Q: The target is a Bacillaceae cytochrome C biogenesis protein: MEFEFVKVEVLLPEEYIVELRNQLNDIGVLTVGDYDNVVSYSVVKGYWRPLEEANPFNGSKGEISFGTECKMEFKCLMSNIAEVKGLIKRVHPYEEPVINVLPMLS

The starting antibody, numbered sequentially along each chain, is: VH: QVQLVQSGAEVKKPGSSVKVSCKASGYKFSLKFIHWVRQAPGQGLEWIGVINAEIDKTAYNQKFKGRATITADKSTSTAYMELSSLRSEDTAVYYCARFYQPGGPFGPLVSVWGQGTLVTVSS VL: QIQLTQSPSSLSASVGDRVTITCSASSSVSSIYWYQQKPGKAPKAWIYKTSNLASGVPSRFSGSGSGTDYTLTISSLQPEDFATYYCQQRTLFSWTFGGGTKVEIK

This is the structural model for those sequences.
Amino acid sequence: MEFEFVKVEVLLPEEYIVELRNQLNDIGVLTVGDYDNVVSYSVVKGYWRPLEEANPFNGSKGEISFGTECKMEFKCLMSNIAEVKGLIKRVHPYEEPVINVLPMLS
Amino acid sequence: QVQLVQSGAEVKKPGSSVKVSCKASGYKFSLKFIHWVRQAPGQGLEWIGVINAEIDKTAYNQKFKGRATITADKSTSTAYMELSSLRSEDTAVYYCARFYQPGGPFGPLVSVWGQGTLVTVSS
Amino acid sequence: QIQLTQSPSSLSASVGDRVTITCSASSSVSSIYWYQQKPGKAPKAWIYKTSNLASGVPSRFSGSGSGTDYTLTISSLQPEDFATYYCQQRTLFSWTFGGGTKVEIK
């Protein structure tokens, strides 16, 4: 089954959202109809535990950590996935950002 | 562990330029978001500017625009900050700093700092 | 351009005292970062994203706030807490620091 569109979800701190949106918009991937810069975001809470192979600069191995981030999301063409993921990885303040790409039926 | 190692102290005359280097060592990673900050004796921290060499973008505190130039060499994992037309009030310790996220999808965006480079501007 | 005003600029307190440092932003920000700096050394990350302690920071430290008003609190001051504390606001391409608060013991 082939999909024309995907939803992209990116976790990042709120203070970085506007510039990431600007960078994505500059490559033309945030246009919906007669509007550009089309993104939404929400505050999410989450847990994780560093495993033995983790090299934490801070935080504790073996303990459940808790944090909050924003989840920025937008729709783009499936054909844009590689370019979008590459741009996010280069612009994102994190070295290994969480980027989820989900196919869309519509 | 990630470390930033800066070039050594410099003594400069007014009107000249200085170029401070900042090399990432002990860990290979991208040259995203290398920030430069200075601190004059007895004073607070003052942001100079930033480079993201992965997208060839720089930004500067307006106070330093026209005098500061931040560059990077990806082949050597080294960032540079050059300050021209030096004055006595440019005497300060100059720091480089970057983001480091060692663990977790919601983990901290920790700033890792170089050791500082004392630049003294005197006649 | 966001301005950060720290208060007080310096303080002197006894071991065991509760110390509160404030950081006020000229307009609303998403979060504030705190640094501890001892004489002759680079600043150390102390509190990130308003309330989260960096690794190795004693639990007597806490951070709170929202909008324009943020605080760093030391519940029971210890001799090793002598330092200058800076608040910071970030965007993807800029940093702004507060003026610092010098904490002196006794």
């Amino acid at each position: 089954m082939e999909f024309e569109f995907v939803k992209v979800e990116v976790l990042l701190p709120e203070e970085y959202i506007v510039e990431l949106r600007n960078q994505l918009n500059d490559i033309g991937v945030l246009t919906v109809g007669d509007y550009d810069n089309v993104v939404s975001y929400s505050v999410v809470k989450g847990y994780w535990r560093p495993l033995e192979e983790a090299n934490p600069f801070n935080g504790s191995k073996g303990e459940i950590s808790f944090g909050t981030e924003c989840k920025m999301e937008f729709k783009c063409l499936m054909s844009n996935i590689a370019e979008v993921k590459g741009l996010i990885k280069r612009v994102h303040p994190y070295e290994e950002p969480v980027i989820n790409v989900l196919p869309m039926l519509s | 562990q990630v470390q930033l190692v800066q070039s050594g102290a410099e003594v400069k005359k007014p009107g000249s330029s200085v170029k401070v280097s900042c090399k990432a060592s002990g860990y290979k990673f991208s040259l995203k978001f290398i920030h430069w900050v200075r601190q004059a004796p007895g004073q607070g921290l003052e942001w100079i500017g930033v480079i993201n060499a992965e997208i060839d973008k720089t930004a500067y505190n307006q106070k330093f625009k026209g005098r500061a130039t931040i560059t990077a060499d990806k082949s050597t994992s080294t960032a540079y900050m050059e300050l021209s037309s030096l004055r006595s009030e440019d005497t300060a310790v100059y720091y480089c700093a970057r983001f480091y996220q060692p663990g977790g999808p919601f983990g901290p965006l920790v700033s890792v700092w170089g050791q500082g480079t004392l630049v003294t501007v005197s006649s | 351009q966001i301005q950060l005003t720290q208060s007080p600029s310096s303080l002197s307190a006894s071991v065991g005292d509760r110390v509160t440092i404030t950081c006020s932003a000229s307009s609303s920000v998403s979060s504030i970062y705190w640094y501890q700096q001892k004489p002759g050394k680079a600043p150390k990350a102390w509190i990130y994203k308003t309330s989260n302690l960096a690794s190795g920071v004693p639990s007597r430290f806490s951070g709170s706030g929202s909008g324009t008003d943020y605080t760093l609190t030391i519940s029971s001051l210890q001799p090793e807490d002598f330092a200058t504390y800076y608040c910071q606001q970030r965007t993807l391409f800029s940093w702004t620091f507060g003026g610092g608060t010098k904490v002196e013991i006794k």

A: Every structure and outcome here reflects a computed view of the interface, not a laboratory measurement.

Q: The first candidate has serine in place of VH Phe29, glycine in place of VH Pro108 and methionine in place of VL Leu92. On the target, the originals respectively graze Glu95, touch Asn58, and meet Tyr16 and Glu19. Is predicted binding less or more avid?

A: More avid, so this becomes the parent sequence. VH Ser29 makes no lasting contact, VH Gly108 hydrogen-bonds through its backbone to target Tyr94, and VL Met92 adds target Leu20. Removing proline may free the backbone, but no substitution is isolated.

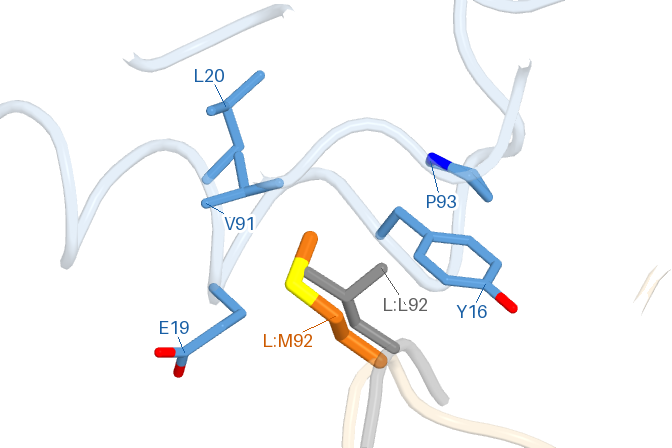
Methionine (orange) in place of VL Leu92 (gray), near target Tyr16, Glu19 and Leu20 (blue). In every panel, a dashed line is a polar contact in that particular model; the text goes by what most predictions agree on, which may be fewer bonds.

Q: VH Asn52 hydrogen-bonds to target Arg90's backbone, and VH Gly107 brushes target Tyr94. With phenylalanine and isoleucine in their respective places, does the candidate at least match the parent sequence?

A: No, it is predicted to fall short. The phenylalanine loses the bond, while the isoleucine bonds to target Tyr94 at VH Gly108's expense, so it probably offers little compensation.

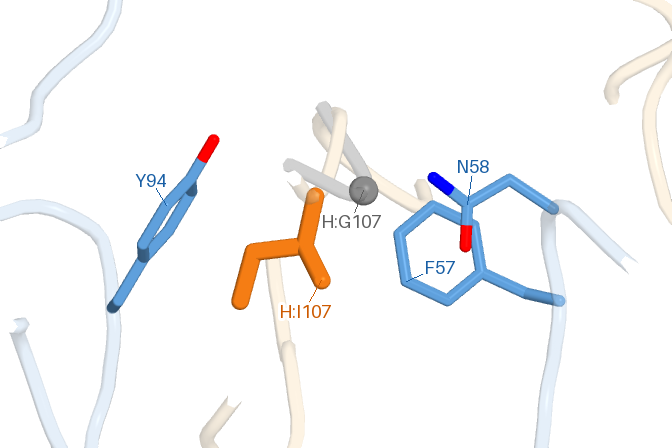
Isoleucine in place of VH Gly107, near target Phe57, Asn58 and Tyr94.

Q: VL Tyr33 hydrogen-bonds to target Glu15, VL Thr91 grazes target Glu15 and Tyr16, and VL Phe93 touches target Glu19. Do arginine, leucine and tyrosine in their places weaken or strengthen association?

A: They greatly weaken predicted association. No reliable binding arrangement emerges, so contacts cannot explain why.

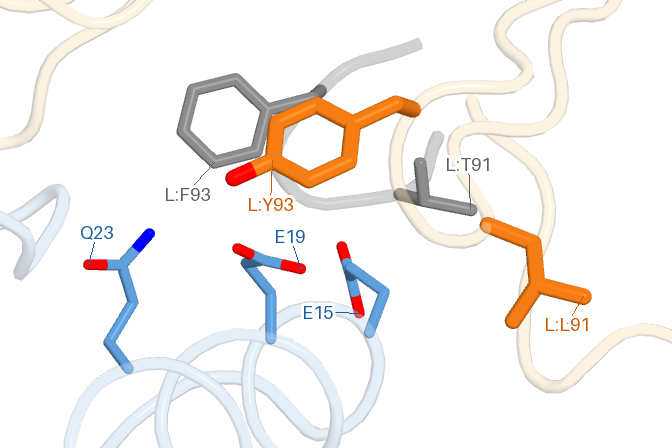
Tyrosine in place of VL Phe93 and leucine in place of VL Thr91, overlaid on the earlier pose near target Glu15, Glu19 and Gln23.

Q: VH Ser30 skims target Glu95, and VH Phe33 rests on target Pro93. Where does a candidate with arginine and tryptophan in their places land?

A: Above the parent sequence in the predictions, and it carries forward. VH Arg30 makes only glancing contacts, while VH Trp33 adds target Tyr16 and bonds to target Val91's backbone. Its larger ring and NH donor plausibly help.

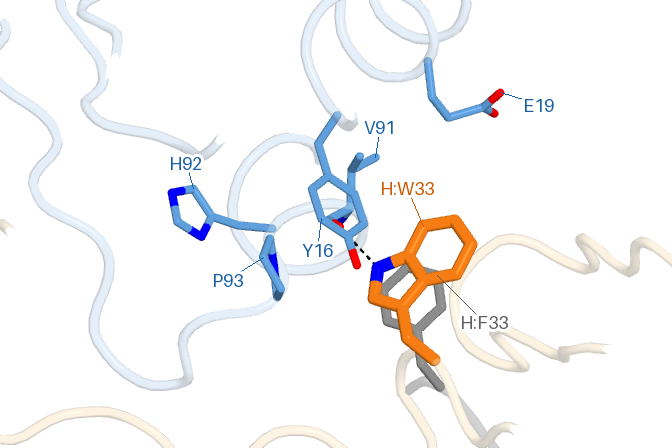
Tryptophan in place of VH Phe33, near target Tyr16, Val91 and Pro93.

Q: How would phenylalanine in place of both that VH Trp33 and VH Pro105, which touches target Trp48, change the interaction?

A: It likely wouldn't, so the parent sequence stays. VH Phe33 keeps only target Pro93, while VH Phe105 reaches target Trp48 and Val98. Loss and gain may cancel.

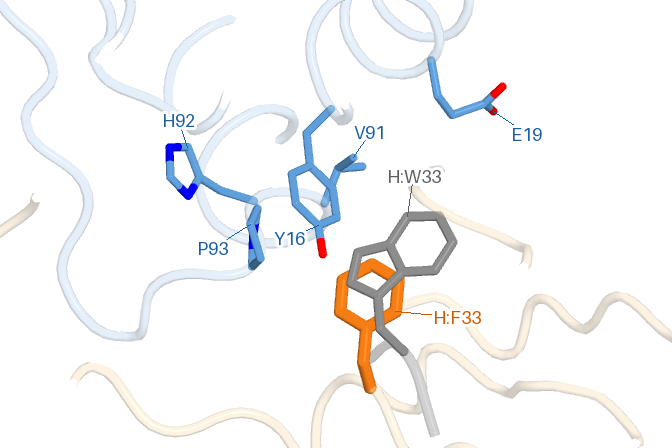
Phenylalanine in place of VH Trp33, near target Tyr16, Val91 and Pro93.

Q: VH Gly107 grazes target Asn58, Glu69 and Tyr94, and VL Ser55 hydrogen-bonds to the backbone of target Pro56 and Phe57. With arginine and tyrosine in their places, is modelled binding less or more avid?

A: Less avid. The arginine finds little to hold, and the tyrosine touches target Phe57 without serine's bonds, which may explain the decline.

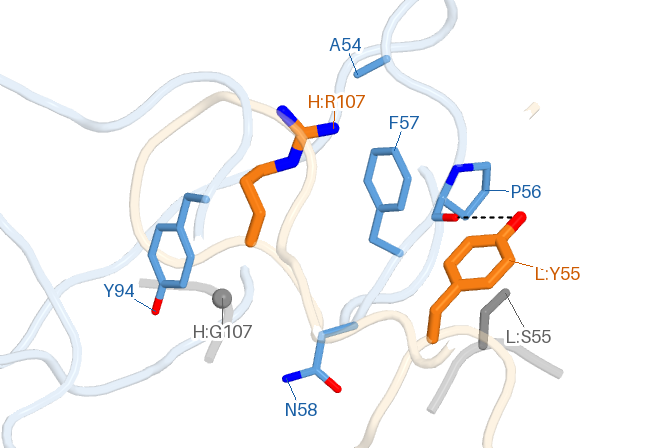
Tyrosine in place of VL Ser55 and arginine in place of VH Gly107, near target Pro56 and Phe57.

Q: VH Ile55 nestles against target Glu19, Gln23, Arg90 and Val91. Does proline in its place do at least as well?

A: No, the prediction falls short. Proline merely brushes target Arg90, probably lacking the reach to cover this helical patch.

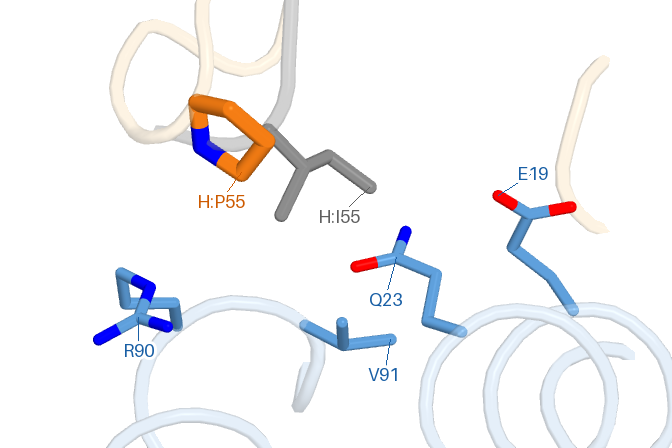
Proline in place of VH Ile55, near target Glu19, Gln23, Arg90 and Val91.

Q: VH Tyr100 touches target Phe57, VH Gly107 has only light contacts, and VH Gly108 bonds to target Tyr94. Do phenylalanine, histidine and lysine in their places weaken or strengthen association?

A: They weaken it, as modelled. The binder shifts, and all three newcomers only skim the target. The loop may have trouble accommodating side chains at its glycines.

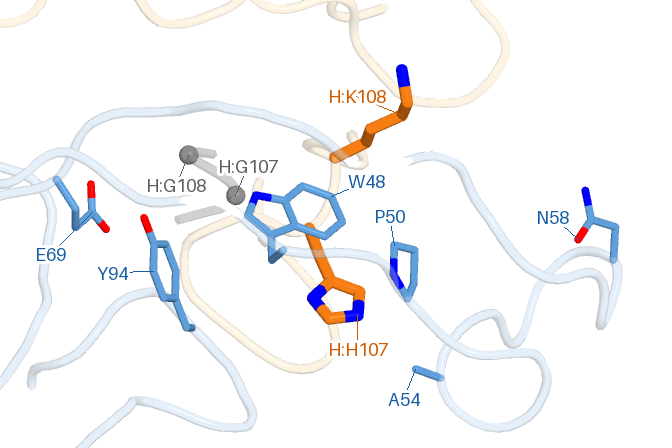
Histidine and lysine in place of VH Gly107 and Gly108, near target Trp48 and Tyr94.

Q: VH Arg30 grazes target Lys89 and Glu95, VH Pro105 touches target Trp48, and VL Lys49 bonds to target Thr68's backbone and salt-bridges target Glu69. Where do tyrosine, tryptophan and methionine in their places land?

A: Below the parent sequence, by prediction. The tyrosine bonds to target Glu95, and the tryptophan trades target Trp48 for Leu11, Gly46 and Glu69. Uncharged methionine loses both of lysine's polar links, perhaps outweighing those gains.

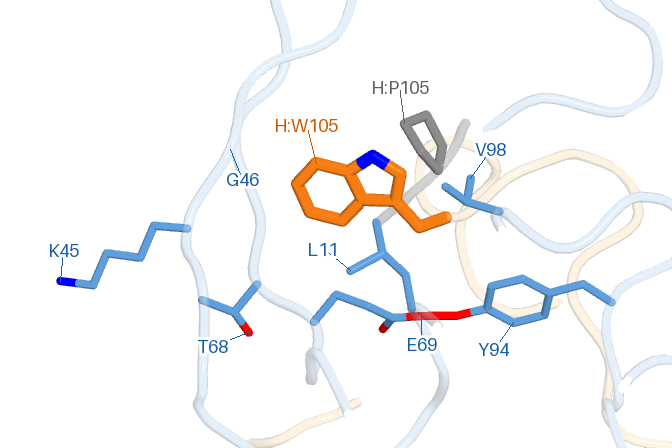
Tryptophan in place of VH Pro105, near target Leu11, Gly46 and Glu69.

Q: How would serine in place of VH Gly104, which just reaches target Trp48, change the interaction?

A: It is predicted to strengthen it, giving a new parent sequence. Serine takes over packing against target Trp48 from VH Pro105, while VH Arg30 and Gln101 gain hydrogen bonds to target Glu95 and Pro93. A small side chain may steady the loop.

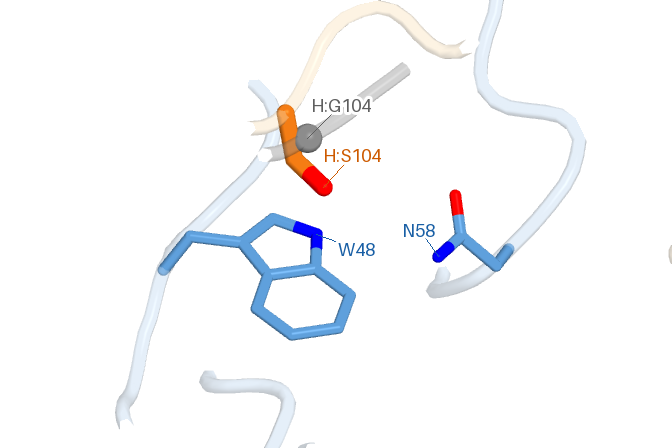
Serine in place of VH Gly104, near target Trp48 and Asn58.

Q: VH Arg30 now bonds through its backbone to target Glu95, VH Trp33 holds target Tyr16, Val91 and Pro93, and VH Gly103 has no stable partner. With threonine, phenylalanine and aspartate in their places, is expected binding less or more avid?

A: Far less avid. The threonine and aspartate add hydrogen bonds to target Glu95 and Asn55, but the phenylalanine keeps only target Pro93, and VH Ile55 loses target Glu19 and Gln23. The added bonds apparently cannot offset the lost packing.

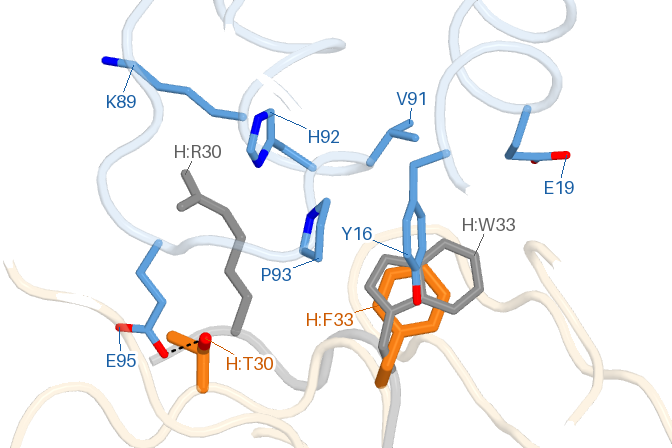
Phenylalanine in place of VH Trp33 and threonine in place of VH Arg30, near target Val91, Pro93 and Glu95.

Q: VH Ile55 covers its helical patch, and VH Leu109 lies against target Pro13, Tyr16, Pro93 and Tyr94. Do leucine and phenylalanine in their places at least match the parent sequence?

A: No, they are predicted to fall far short. The leucine loses target Glu19 and Gln23, the phenylalanine swaps packing against target Tyr94 for Glu15, and VH Gly108's bond disappears. Shape seems to matter beyond hydrophobicity.

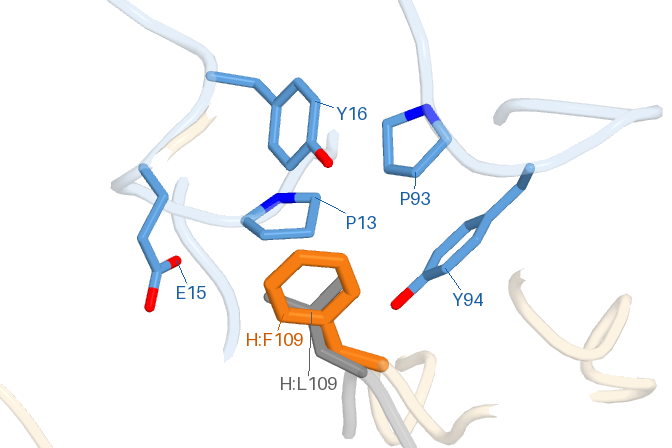
Phenylalanine in place of VH Leu109, near target Pro13, Glu15, Tyr16 and Tyr94.

Q: VH Phe99 touches target Pro93, and VH Gly107 brushes target Glu69 and Tyr94. Do tryptophan and tyrosine in their places weaken or strengthen association?

A: They sharply weaken computed association. Both rings gain contacts, including target Tyr16 and Trp48 respectively, but VH Gln101 loses its bonds to the target backbone. The bulk may distort the loop.

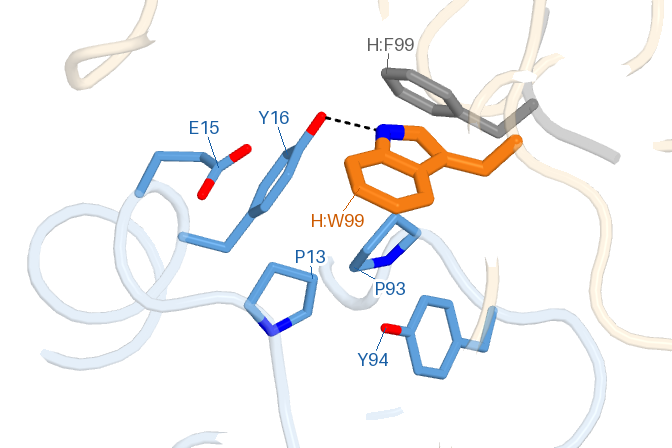
Tryptophan in place of VH Phe99, near target Tyr16, Pro93 and Tyr94.

Q: Where do threonine in place of VH Arg30, beside target Glu95, and phenylalanine in place of VH Trp33, bonded to target Val91, land without the aspartate?

A: Far below the parent sequence in the predictions, so the drop does not require aspartate. The bond to target Val91 disappears, along with much of VH Ile55's packing. Tryptophan may support that patch, though its removal was tolerated alongside VH Phe105.

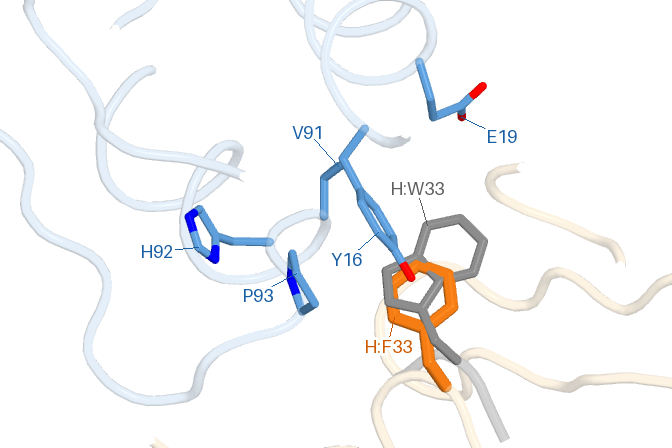
Phenylalanine in place of VH Trp33, near target Tyr16, Glu19 and Val91.

Q: How would leucine alone in place of VH Ile55, on that same patch, change the interaction?

A: It is expected to weaken it. Leucine keeps target Arg90 and Val91 but loses Glu19 and Gln23, probably because it branches differently. The steeper fall with VH Phe109 suggests that substitution carries its own cost.

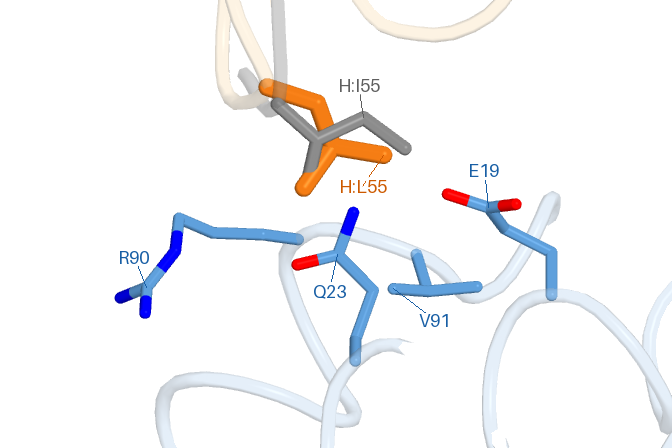
Leucine in place of VH Ile55, near target Glu19, Gln23, Arg90 and Val91.

Q: Which design comes out best?

A: The one carrying VH Ser29, Arg30, Trp33, Ser104 and Gly108 with VL Met92, predicted to bind far better than the start: VH: QVQLVQSGAEVKKPGSSVKVSCKASGYKSRLKWIHWVRQAPGQGLEWIGVINAEIDKTAYNQKFKGRATITADKSTSTAYMELSSLRSEDTAVYYCARFYQPGSPFGGLVSVWGQGTLVTVSS VL: QIQLTQSPSSLSASVGDRVTITCSASSSVSSIYWYQQKPGKAPKAWIYKTSNLASGVPSRFSGSGSGTDYTLTISSLQPEDFATYYCQQRTMFSWTFGGGTKVEIK

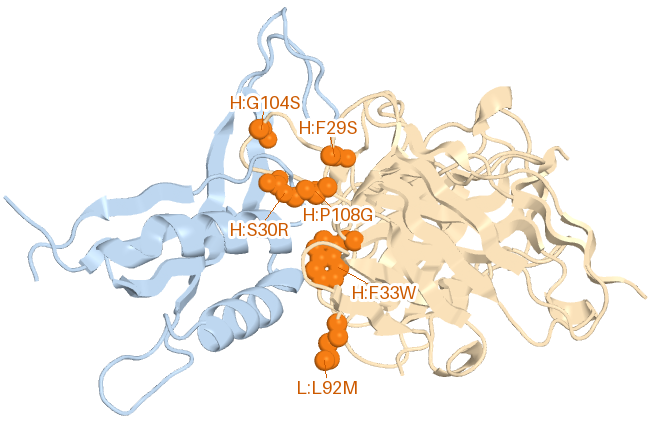
The final complex, with the target pale blue, the binder pale orange and changed side chains as orange spheres.

Q: What does this target want from a binder?

A: The predictions favor hydrogen bonds to the target backbone from Lys89 to Glu95, supplied by VH Lys32, Trp33, Asn52 and Gln101, with positive VH Lys57 and Arg98 pairing with target Glu19 and Glu95. They favor fitted hydrophobic packing: VH Ile55 against the helices, VH Trp33 and Leu109 around target Tyr16 and Pro93, and VH Phe106 with small VH Ser104 at target Trp48.

They disfavor proline or leucine at VH 55. Judging only from combined substitutions, they also disfavor extra bulk at VH 99 and 107 through 109, and losing the polar links of VH Asn52, VL Lys49 or VL Ser55.